# Designing an antibody Fv against a bacterial winged helix-turn-helix transcriptional regulator

Target: MDINTKNKWGDKWGDKILSKSQIKVLAEIRNNPNITISQLAVVCNLGRTTIDRSISKLKEMGYIKRVGANKNGYWEIIK

Starting heavy (HC) and light (LC) chains, each numbered sequentially: VH: EVQLQQPGPVLVKPGASVRMSCKASGYTSTDSDSNWVKQSHGKSLEWIGIIDLSDGDTKYNQKFKGKATLTVDTSSSTAYMELNSLTSEDSAVYYCTRDDGLFVGLILMEYWGQGTSVTVSS VL: DVVLTQTPLSLPVNIGDQASISCKSTKSALNSYGFDLLDWYLQKPGQSPQLLIYLADIRYSGVPDRFSGSGSGTDFTLKISRVEAEDLGVYYCFQYLDEFTFGSGTKLEIK

Predicted structure:
Amino acid sequence: MDINTKNKWGDKWGDKILSKSQIKVLAEIRNNPNITISQLAVVCNLGRTTIDRSISKLKEMGYIKRVGANKNGYWEIIK
Amino acid sequence: EVQLQQPGPVLVKPGASVRMSCKASGYTSTDSDSNWVKQSHGKSLEWIGIIDLSDGDTKYNQKFKGKATLTVDTSSSTAYMELNSLTSEDSAVYYCTRDDGLFVGLILMEYWGQGTSVTVSS
Amino acid sequence: DVVLTQTPLSLPVNIGDQASISCKSTKSALNSYGFDLLDWYLQKPGQSPQLLIYLADIRYSGVPDRFSGSGSGTDFTLKISRVEAEDLGVYYCFQYLDEFTFGSGTKLEIK
């Protein structure tokens, strides 16, 4: 049997896929849109710099945006 | 709220085919995948296959190649599974699933239909 | 073939007990990006399955924090710190790196 099937799922994700840090951050934002960067560092067990980079990348890729100004805002998931 | 609607119980004769639908409501994404899962009475879950609802690409469990066929109607966000050449071993509950398309590359069975009971009886 | 073997097959508990369920795979679930493609599902009596844990250790939305997942590669564990009546049912691991496969199942039931 010659099956010329690409594995679209599993190990073939391409270069547009989220990193594990980005997935963790996105998942915690989905669970708590009011989460702060300090809280993200704790719950994800990641350094502040990794959290900041993950958020920046998630914004760039169009997954999240910050709604509201200053410290009173929250995260909205766009997709 | 996302809800998946599957047909009610089906009684069919050996050798027949059955085609069941999985209709999503409350759903806003076309990038999701639909998985299909078999559960024989009192037994564990078996993964049948997956279909990408955006383009119709499929992957099957080798055990179900030739038995199950997955298709999609992208205009209605409806996935279908057809089982052919039915025998008593095909009697089971069949679930469909969907995800919300948020985590590209992951297979998350986030939403489940209530299942369609298929009984093959002479 | 990839086989996911869960132990125990049946786990009788009292409410409030800690529970621990093992899932062992004949092939690694760790992909080239460093993710363990191993998820946990619960099927409560009379219900469809529901997602609990994905990527080995990430709780799905709405899942209580008494559920935790751990492990990597071929050995994975689901723990429930304090079992409640609503936790009863059959737990399945699911692997999707190669030959997407459910585990054999573990029934959590009252003693």
């Amino acid at each position: 049997m010659d099956i010329n099937t690409k594995n679209k799922w599993g190990d073939k994700w391409g270069d547009k896929i989220l990193s594990k840090s980005q997935i963790k951050v996105l998942a915690e934002i989905r669970n708590n849109p009011n989460i702060t960067i300090s809280q993200l560092a704790v719950v994800c067990n990641l350094g502040r710099t990794t959290i900041d980079r993950s958020i920046s990348k998630l914004k760039e890729m169009g997954y999240i945006k910050r709604v509201g100004a200053n410290k009173n805002g929250y995260w909205e998931i766009i997709k | 709220e996302v809800q998946l609607q599957q047909p009610g119980p089906v009684l069919v004769k050996p050798g027949a085919s059955v085609r069941m639908s999985c209709k999503a409501s409350g759903y806003t994404s076309t990038d999701s995948d639909s998985n299909w899962v078999k559960q024989s009475h009192g037994k564990s879950l078996e993964w049948i296959g997956i279909i990408d609802l955006s383009d119709g690409d499929t992957k099957y469990n080798q055990k179900f190649k030739g038995k199950a066929t997955l298709t999609v109607d992208t205009s209605s966000s409806t996935a279908y599974m057809e089982l052919n050449s039915l025998t008593s071993e095909d009697s089971a509950v069949y679930y469909c699933t969907r995800d919300d398309g948020l985590f590209v590359g992951l297979i998350l069975m986030e939403y489940w239909g209530q299942g369609t009971s298929v009984t093959v009886s002479s | 073939d990839v086989v996911l073997t869960q132990t125990p097959l049946s786990l009788p508990v009292n409410i409030g007990d800690q529970a621990s369920i093992s899932c062992k795979s004949t092939k690694s679930a760790l992909n080239s990006y460093g993710f363990d493609l191993l998820d946990w599902y619960l099927q409560k009596p009379g219900q469809s399955p529901q997602l609990l844990i994905y990527l080995a250790d990430i709780r799905y939305s709405g899942v209580p924090d008494r559920f935790s997942g751990s492990g990597s590669g071929t050995d994975f564990t689901l723990k429930i710190s304090r079992v409640e009546a609503e936790d009863l049912g059959v737990y399945y691991c699911f692997q999707y790196l190669d030959e997407f496969t459910f585990g054999s199942g573990t029934k959590l039931e009252i003693k």

All structures and binding effects here are predicted by computation rather than measured in a lab.

## HC Gly105 to Pro, LC Ile58 to Val

This mutant is predicted to weaken binding, so the starting design remains the incumbent. HC Gly105, in CDR-H3, makes a backbone hydrogen bond to target Trp13. Proline, which has no amide hydrogen and stiffens the loop, loses it, and neighboring HC Leu102 and HC Phe103 shed some helix contacts. LC position 58 is peripheral with either residue.

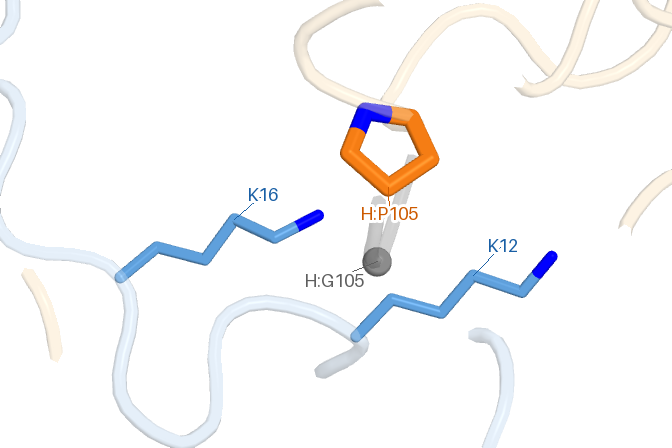
HC Gly105 to Pro near target Lys12 and Lys16, with the old binder overlaid on the new pose (old side chain gray, new orange, target blue). Only one of the repeated predictions is pictured each time, with dashes for its possible hydrogen bonds; the text goes by what most predictions agree on, which may be fewer bonds.

## HC Gly101 to Ser, LC Tyr33 to Leu

Together these swaps are predicted to weaken binding sharply. In CDR-L1, leucine loses the packing of LC Tyr33 against target Trp13. HC Ser101 makes no lasting contact, and the adjacent HC Asp100 loses its salt bridge to target Arg30, so CDR-H3 may need the flexibility of glycine here.

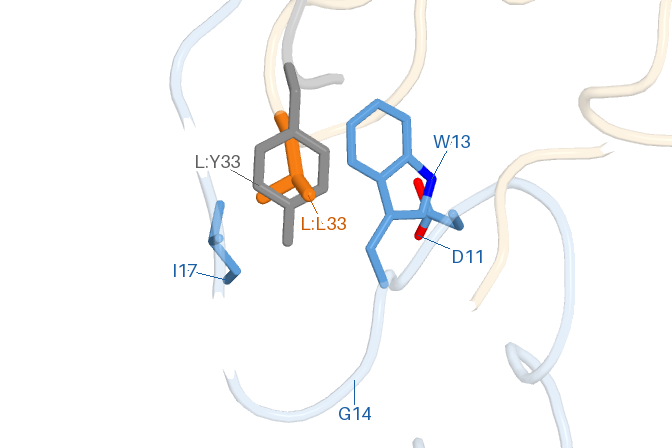
LC Tyr33 to Leu with target Asp11, Trp13, Gly14 and Ile17.

## HC Asp57 to Val, HC Gly105 to Gln

The pair is predicted to strengthen binding and becomes the incumbent. In CDR-H2, HC Val57 gives up a salt bridge to target Lys8 but packs against both Lys8 and Trp9. HC Gln105 keeps the backbone bond to target Trp13, lies against Trp13, Ile17 and Leu18, and hydrogen-bonds to the Leu18 backbone. Its long side chain and polar tip seem well matched to this loop, though either swap could be responsible.

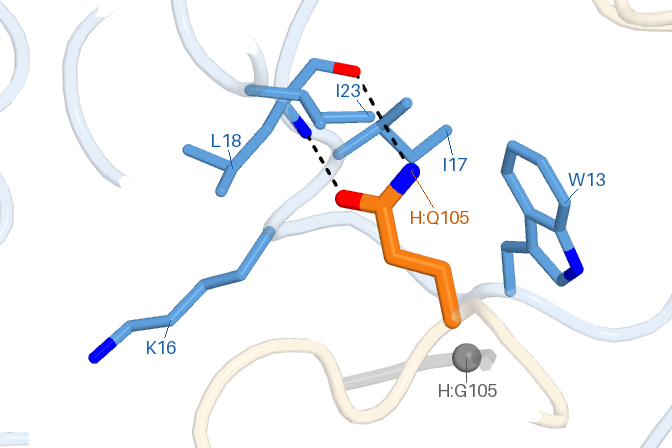
HC Gly105 to Gln with target Trp13, Lys16, Ile17, Leu18 and Ile23.

## HC Ile50 to Leu, HC Phe103 to Thr

This combination is predicted to weaken binding severely. In the incumbent, HC Ile50 rests on target Trp9, while HC Phe103 covers target Leu18, Ile23, Leu26 and Ala27. Threonine is probably too small and polar for that hydrophobic patch, but the mutant has no reliable pose to inspect.

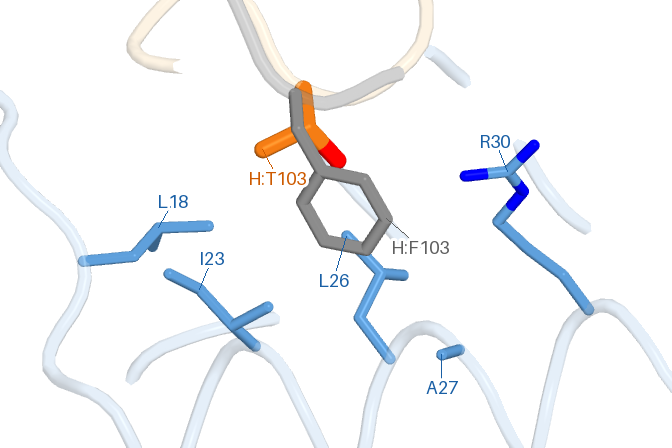
HC Phe103 to Thr with target Leu18, Ile23, Leu26, Ala27 and Arg30.

## HC Leu102 to Ile, LC Tyr54 to Lys

Binding is predicted to weaken greatly, and the placement of the antibody is again uncertain. HC Leu102 fits against target Leu26, Arg30 and Ile77, where the branching of isoleucine may be awkward. Framework residue LC Tyr54 only grazes the target, but lysine would bring positive charge toward an already basic surface.

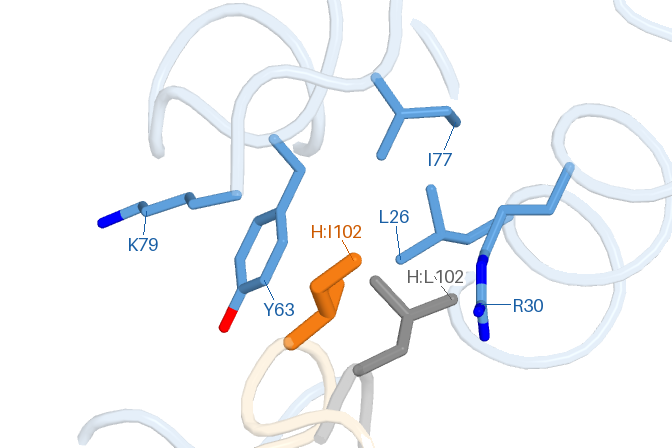
HC Leu102 to Ile with target Leu26, Arg30, Tyr63, Ile77 and Lys79.

## HC Leu102 to Asp, HC Gln105 to Gly

These swaps are predicted to weaken binding by a wide margin. HC Asp102 trades hydrophobic packing for a salt bridge to target Arg30, while HC Asp100 and HC Glu110 both lose theirs. HC Gly105 finds a backbone bond to target Gly10 but abandons the contacts glutamine made. The new bonds apparently cannot repay those losses.

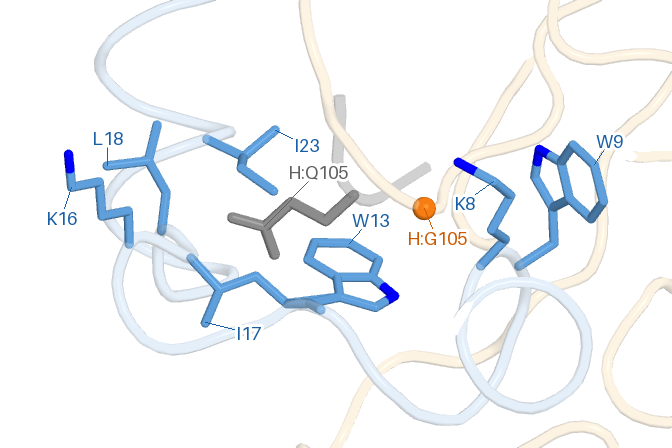
HC Gln105 to Gly with target Lys8, Trp9, Trp13, Lys16, Ile17, Leu18 and Ile23.

## LC Tyr33 to Leu, LC Ser61 to Asp

Predicted binding is essentially unchanged, and the incumbent stays. LC Leu33 loses packing on target Trp13 and only brushes Ile17. In CDR-L2, LC Asp61 exchanges a hydrogen bond to target Asn31 for packing there and a salt bridge to Arg30. The effects may cancel, or the earlier loss with LC Leu33 may have owed more to HC Ser101.

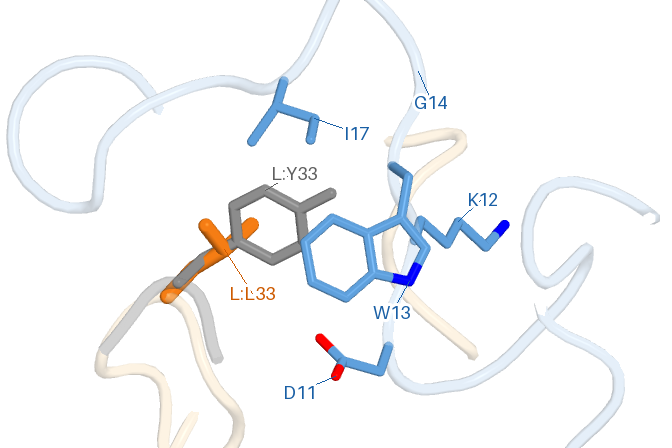
LC Tyr33 to Leu with target Asp11, Lys12, Trp13, Gly14 and Ile17.

## HC Phe103 to Trp, HC Gln105 to Pro

The mutant is predicted to weaken binding drastically. The pose shifts, and HC Trp103 lies against target Arg30 instead of the hydrophobic patch, perhaps because it is too bulky. HC Pro105 still touches target Trp13 but loses both hydrogen bonds of the glutamine.

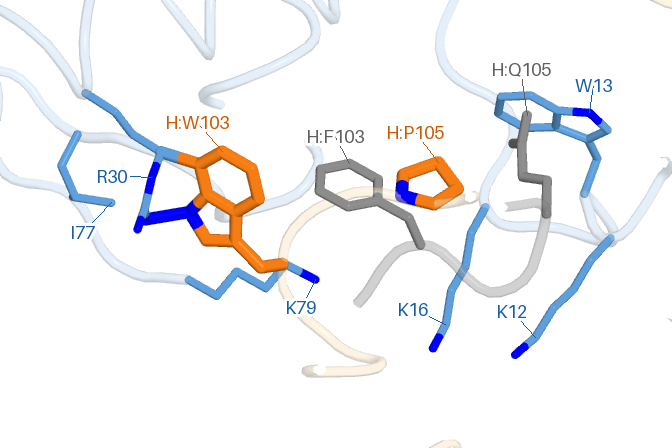
HC Phe103 to Trp and HC Gln105 to Pro, old binder overlaid on the new pose, with target Lys12, Trp13, Lys16, Arg30, Ile77 and Lys79.

## HC Asp52 to Ser, LC Phe100 to Trp

These swaps are predicted to strengthen binding, and both enter the incumbent. HC Ser52 still touches target Lys8 without the salt bridge, suggesting that this charge is dispensable. In CDR-L3, LC Trp100 keeps the contact with target Trp9 and offers it a broader ring. LC Tyr33 also gains a hydrogen bond to the backbone of target Trp13.

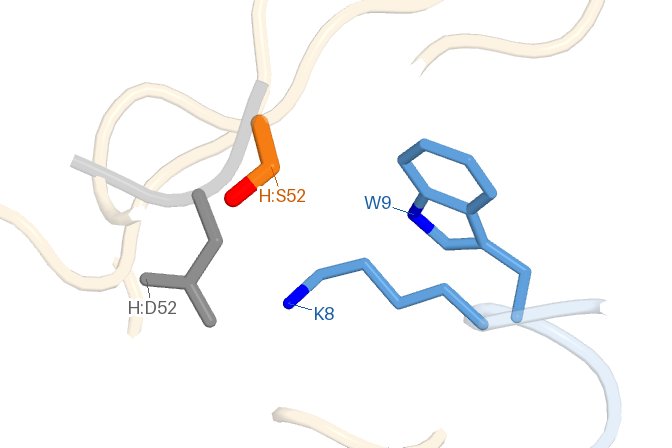
HC Asp52 to Ser with target Lys8 and Trp9.

## HC Val104 to Pro, LC Phe35 to Leu

Binding is predicted to stay about level, so neither swap is kept. HC position 104 makes only glancing contact either way. In CDR-L1, LC Leu35 holds on to target Lys20 but lets go of Trp13 and Ser19, so the aromatic ring seems optional.

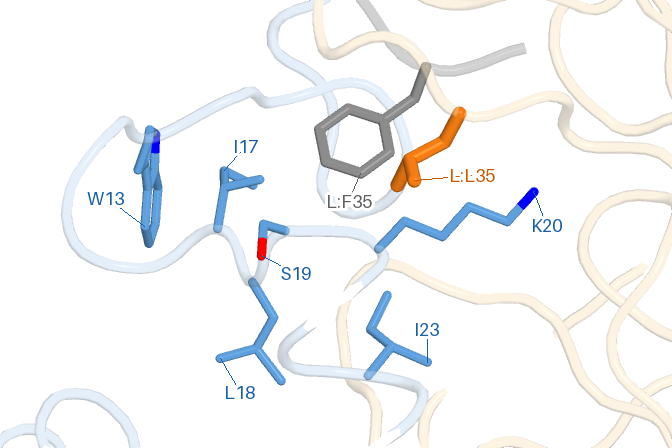
LC Phe35 to Leu with target Trp13, Ile17, Leu18, Ser19, Lys20 and Ile23.

## HC Phe103 to Tyr, LC Asn31 to Trp

This pairing is predicted to weaken binding. HC Tyr103 keeps target Ala27 but loses Ile23 and Leu26, plausibly because its hydroxyl suits the nonpolar patch poorly. LC Trp31 adds packing on target Trp13 and Ile17 that asparagine lacked, but LC Phe35 and LC Leu37 lose their hold on Trp13.

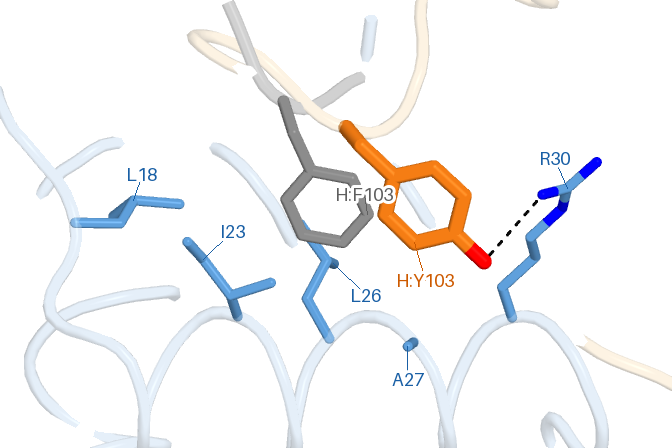
HC Phe103 to Tyr with target Leu18, Ile23, Leu26, Ala27 and Arg30.

## HC Ile107 to His, LC Phe35 to Leu

The mutant is predicted to strengthen binding and takes over as incumbent. HC His107, in CDR-H3, packs on target Trp9 as isoleucine did, now with an aromatic ring. LC Leu35 again keeps only target Lys20. New hydrogen bonds link the HC Thr58 backbone to target Trp9 and LC Tyr33 to the target Lys12 backbone, although HC Asp33 loses its bond to Trp9. The earlier neutral result with LC Leu35 points toward the histidine without isolating it.

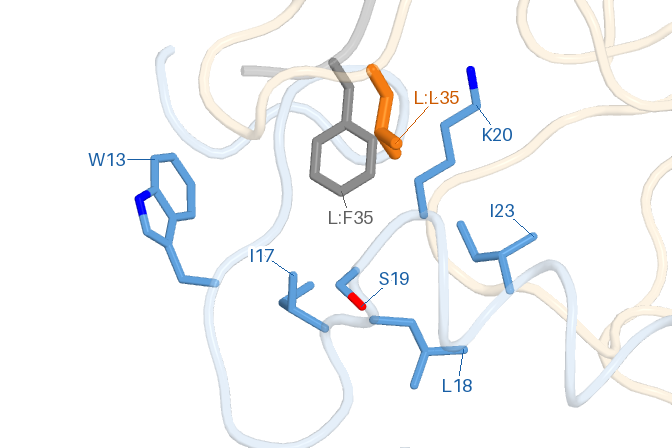
LC Phe35 to Leu with target Trp13, Ile17, Leu18, Ser19, Lys20 and Ile23.

## LC Ser32 to Asn, LC Ser61 to Gly

No real change in binding is predicted, and the incumbent holds. LC Asn32 preserves the hydrogen bond to target Asp11 and adds some packing, while LC Gly61 drops the bond to target Asn31. Both sites appear tolerant.

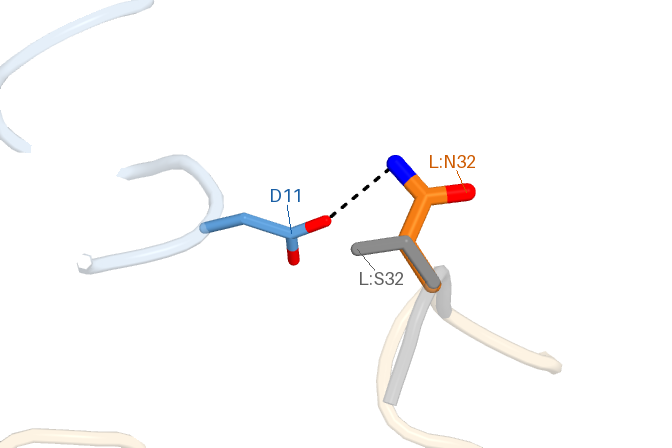
LC Ser32 to Asn with target Asp11.

## HC Ser52 to Gly, HC Leu102 to Pro

Here binding is predicted to weaken markedly. HC Gly52 largely loses the serine's contact with target Trp9. HC Pro102 leaves target Leu26 and scarcely reaches Arg30, probably lacking the length of leucine and constraining the loop too.

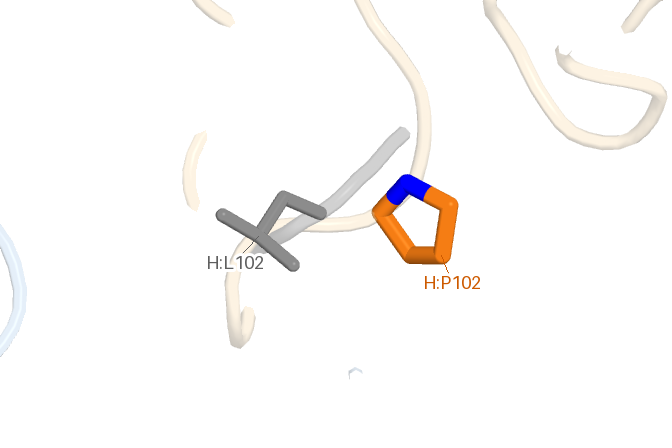
HC Leu102 to Pro, old binder overlaid on the new pose, with no target residue near enough to draw.

## HC Phe103 to Gly, HC Gln105 to Gly

Removing both side chains is predicted to weaken binding heavily. Their packing on target Ile17, Leu18, Ile23, Leu26 and Ala27 disappears. HC Gly103 forms a backbone bond to target Tyr63 and HC Val104 reaches target Leu18, but these look like poor substitutes.

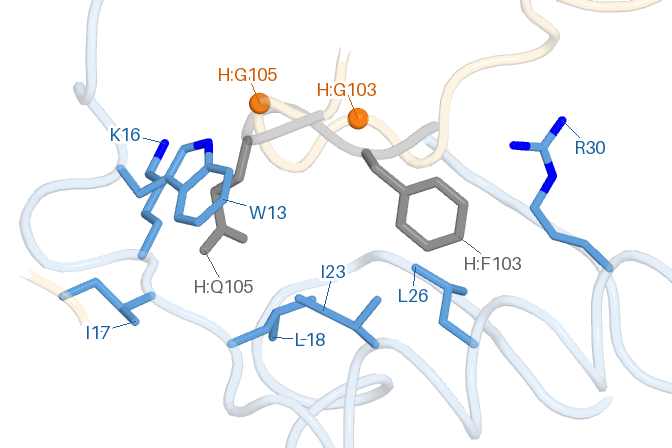
HC Phe103 to Gly and HC Gln105 to Gly with target Trp13, Lys16, Ile17, Leu18, Ile23, Leu26 and Arg30.

## HC Ile50 to Trp, LC Leu35 to His

The two swaps are predicted to weaken binding substantially. LC His35 keeps target Lys20 and adds a hydrogen bond to the Leu18 backbone. However, the pose shifts, HC positions 33, 50 and 52 all lose target Trp9, and HC Asp55 loses its salt bridge to target Lys8. Tryptophan probably crowds the space that target Trp9 occupied.

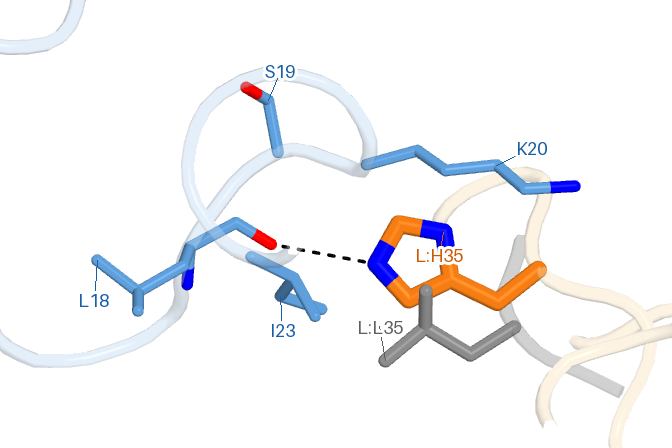
LC Leu35 to His with target Leu18, Ser19, Lys20 and Ile23.

## What this target wants

The best design carries HC Ser52, Val57, Gln105 and His107 with LC Leu35 and Trp100. It has a confidently modelled interface and is predicted to bind far more strongly than the start.

Final sequence: VH: EVQLQQPGPVLVKPGASVRMSCKASGYTSTDSDSNWVKQSHGKSLEWIGIISLSDGVTKYNQKFKGKATLTVDTSSSTAYMELNSLTSEDSAVYYCTRDDGLFVQLHLMEYWGQGTSVTVSS VL: DVVLTQTPLSLPVNIGDQASISCKSTKSALNSYGLDLLDWYLQKPGQSPQLLIYLADIRYSGVPDRFSGSGSGTDFTLKISRVEAEDLGVYYCFQYLDEWTFGSGTKLEIK

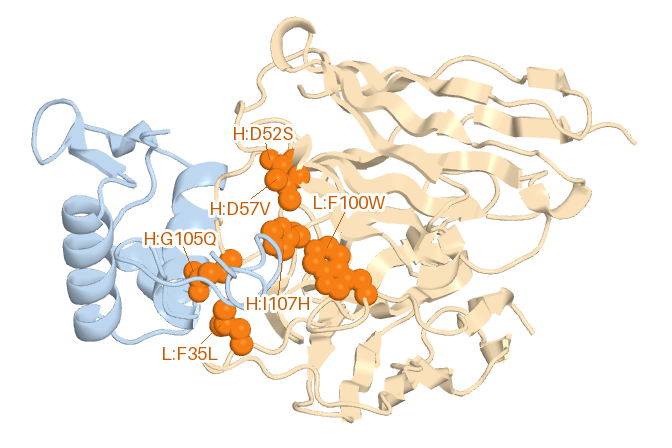
The final complex, with the target pale blue, the binder pale orange and the changed side chains as orange spheres.

The predictions favor a snug, largely nonpolar and aromatic cradle for target Trp9, including HC Ile50, Val57 and His107 and LC Trp100. They also favor HC Leu102 and Phe103 on the helix face around target Ile23, Leu26 and Ala27, with HC Gln105 reaching target Ile17 and the Leu18 backbone.

Acidic residues suit selected sites: HC Asp100 and Glu110 at target Arg30, HC Asp55 at target Lys8, and LC Asp57 at target Lys20. Extra salt bridges to Lys8 appear unnecessary, and LC positions 32 and 61 allow some variety.

The predictions argue against glycine or proline in place of HC Gln105, and against replacing HC Ile50, Leu102 or Phe103. Every mutant that changed one of those three fared worse, even with similar side chains, although each also carried a second swap.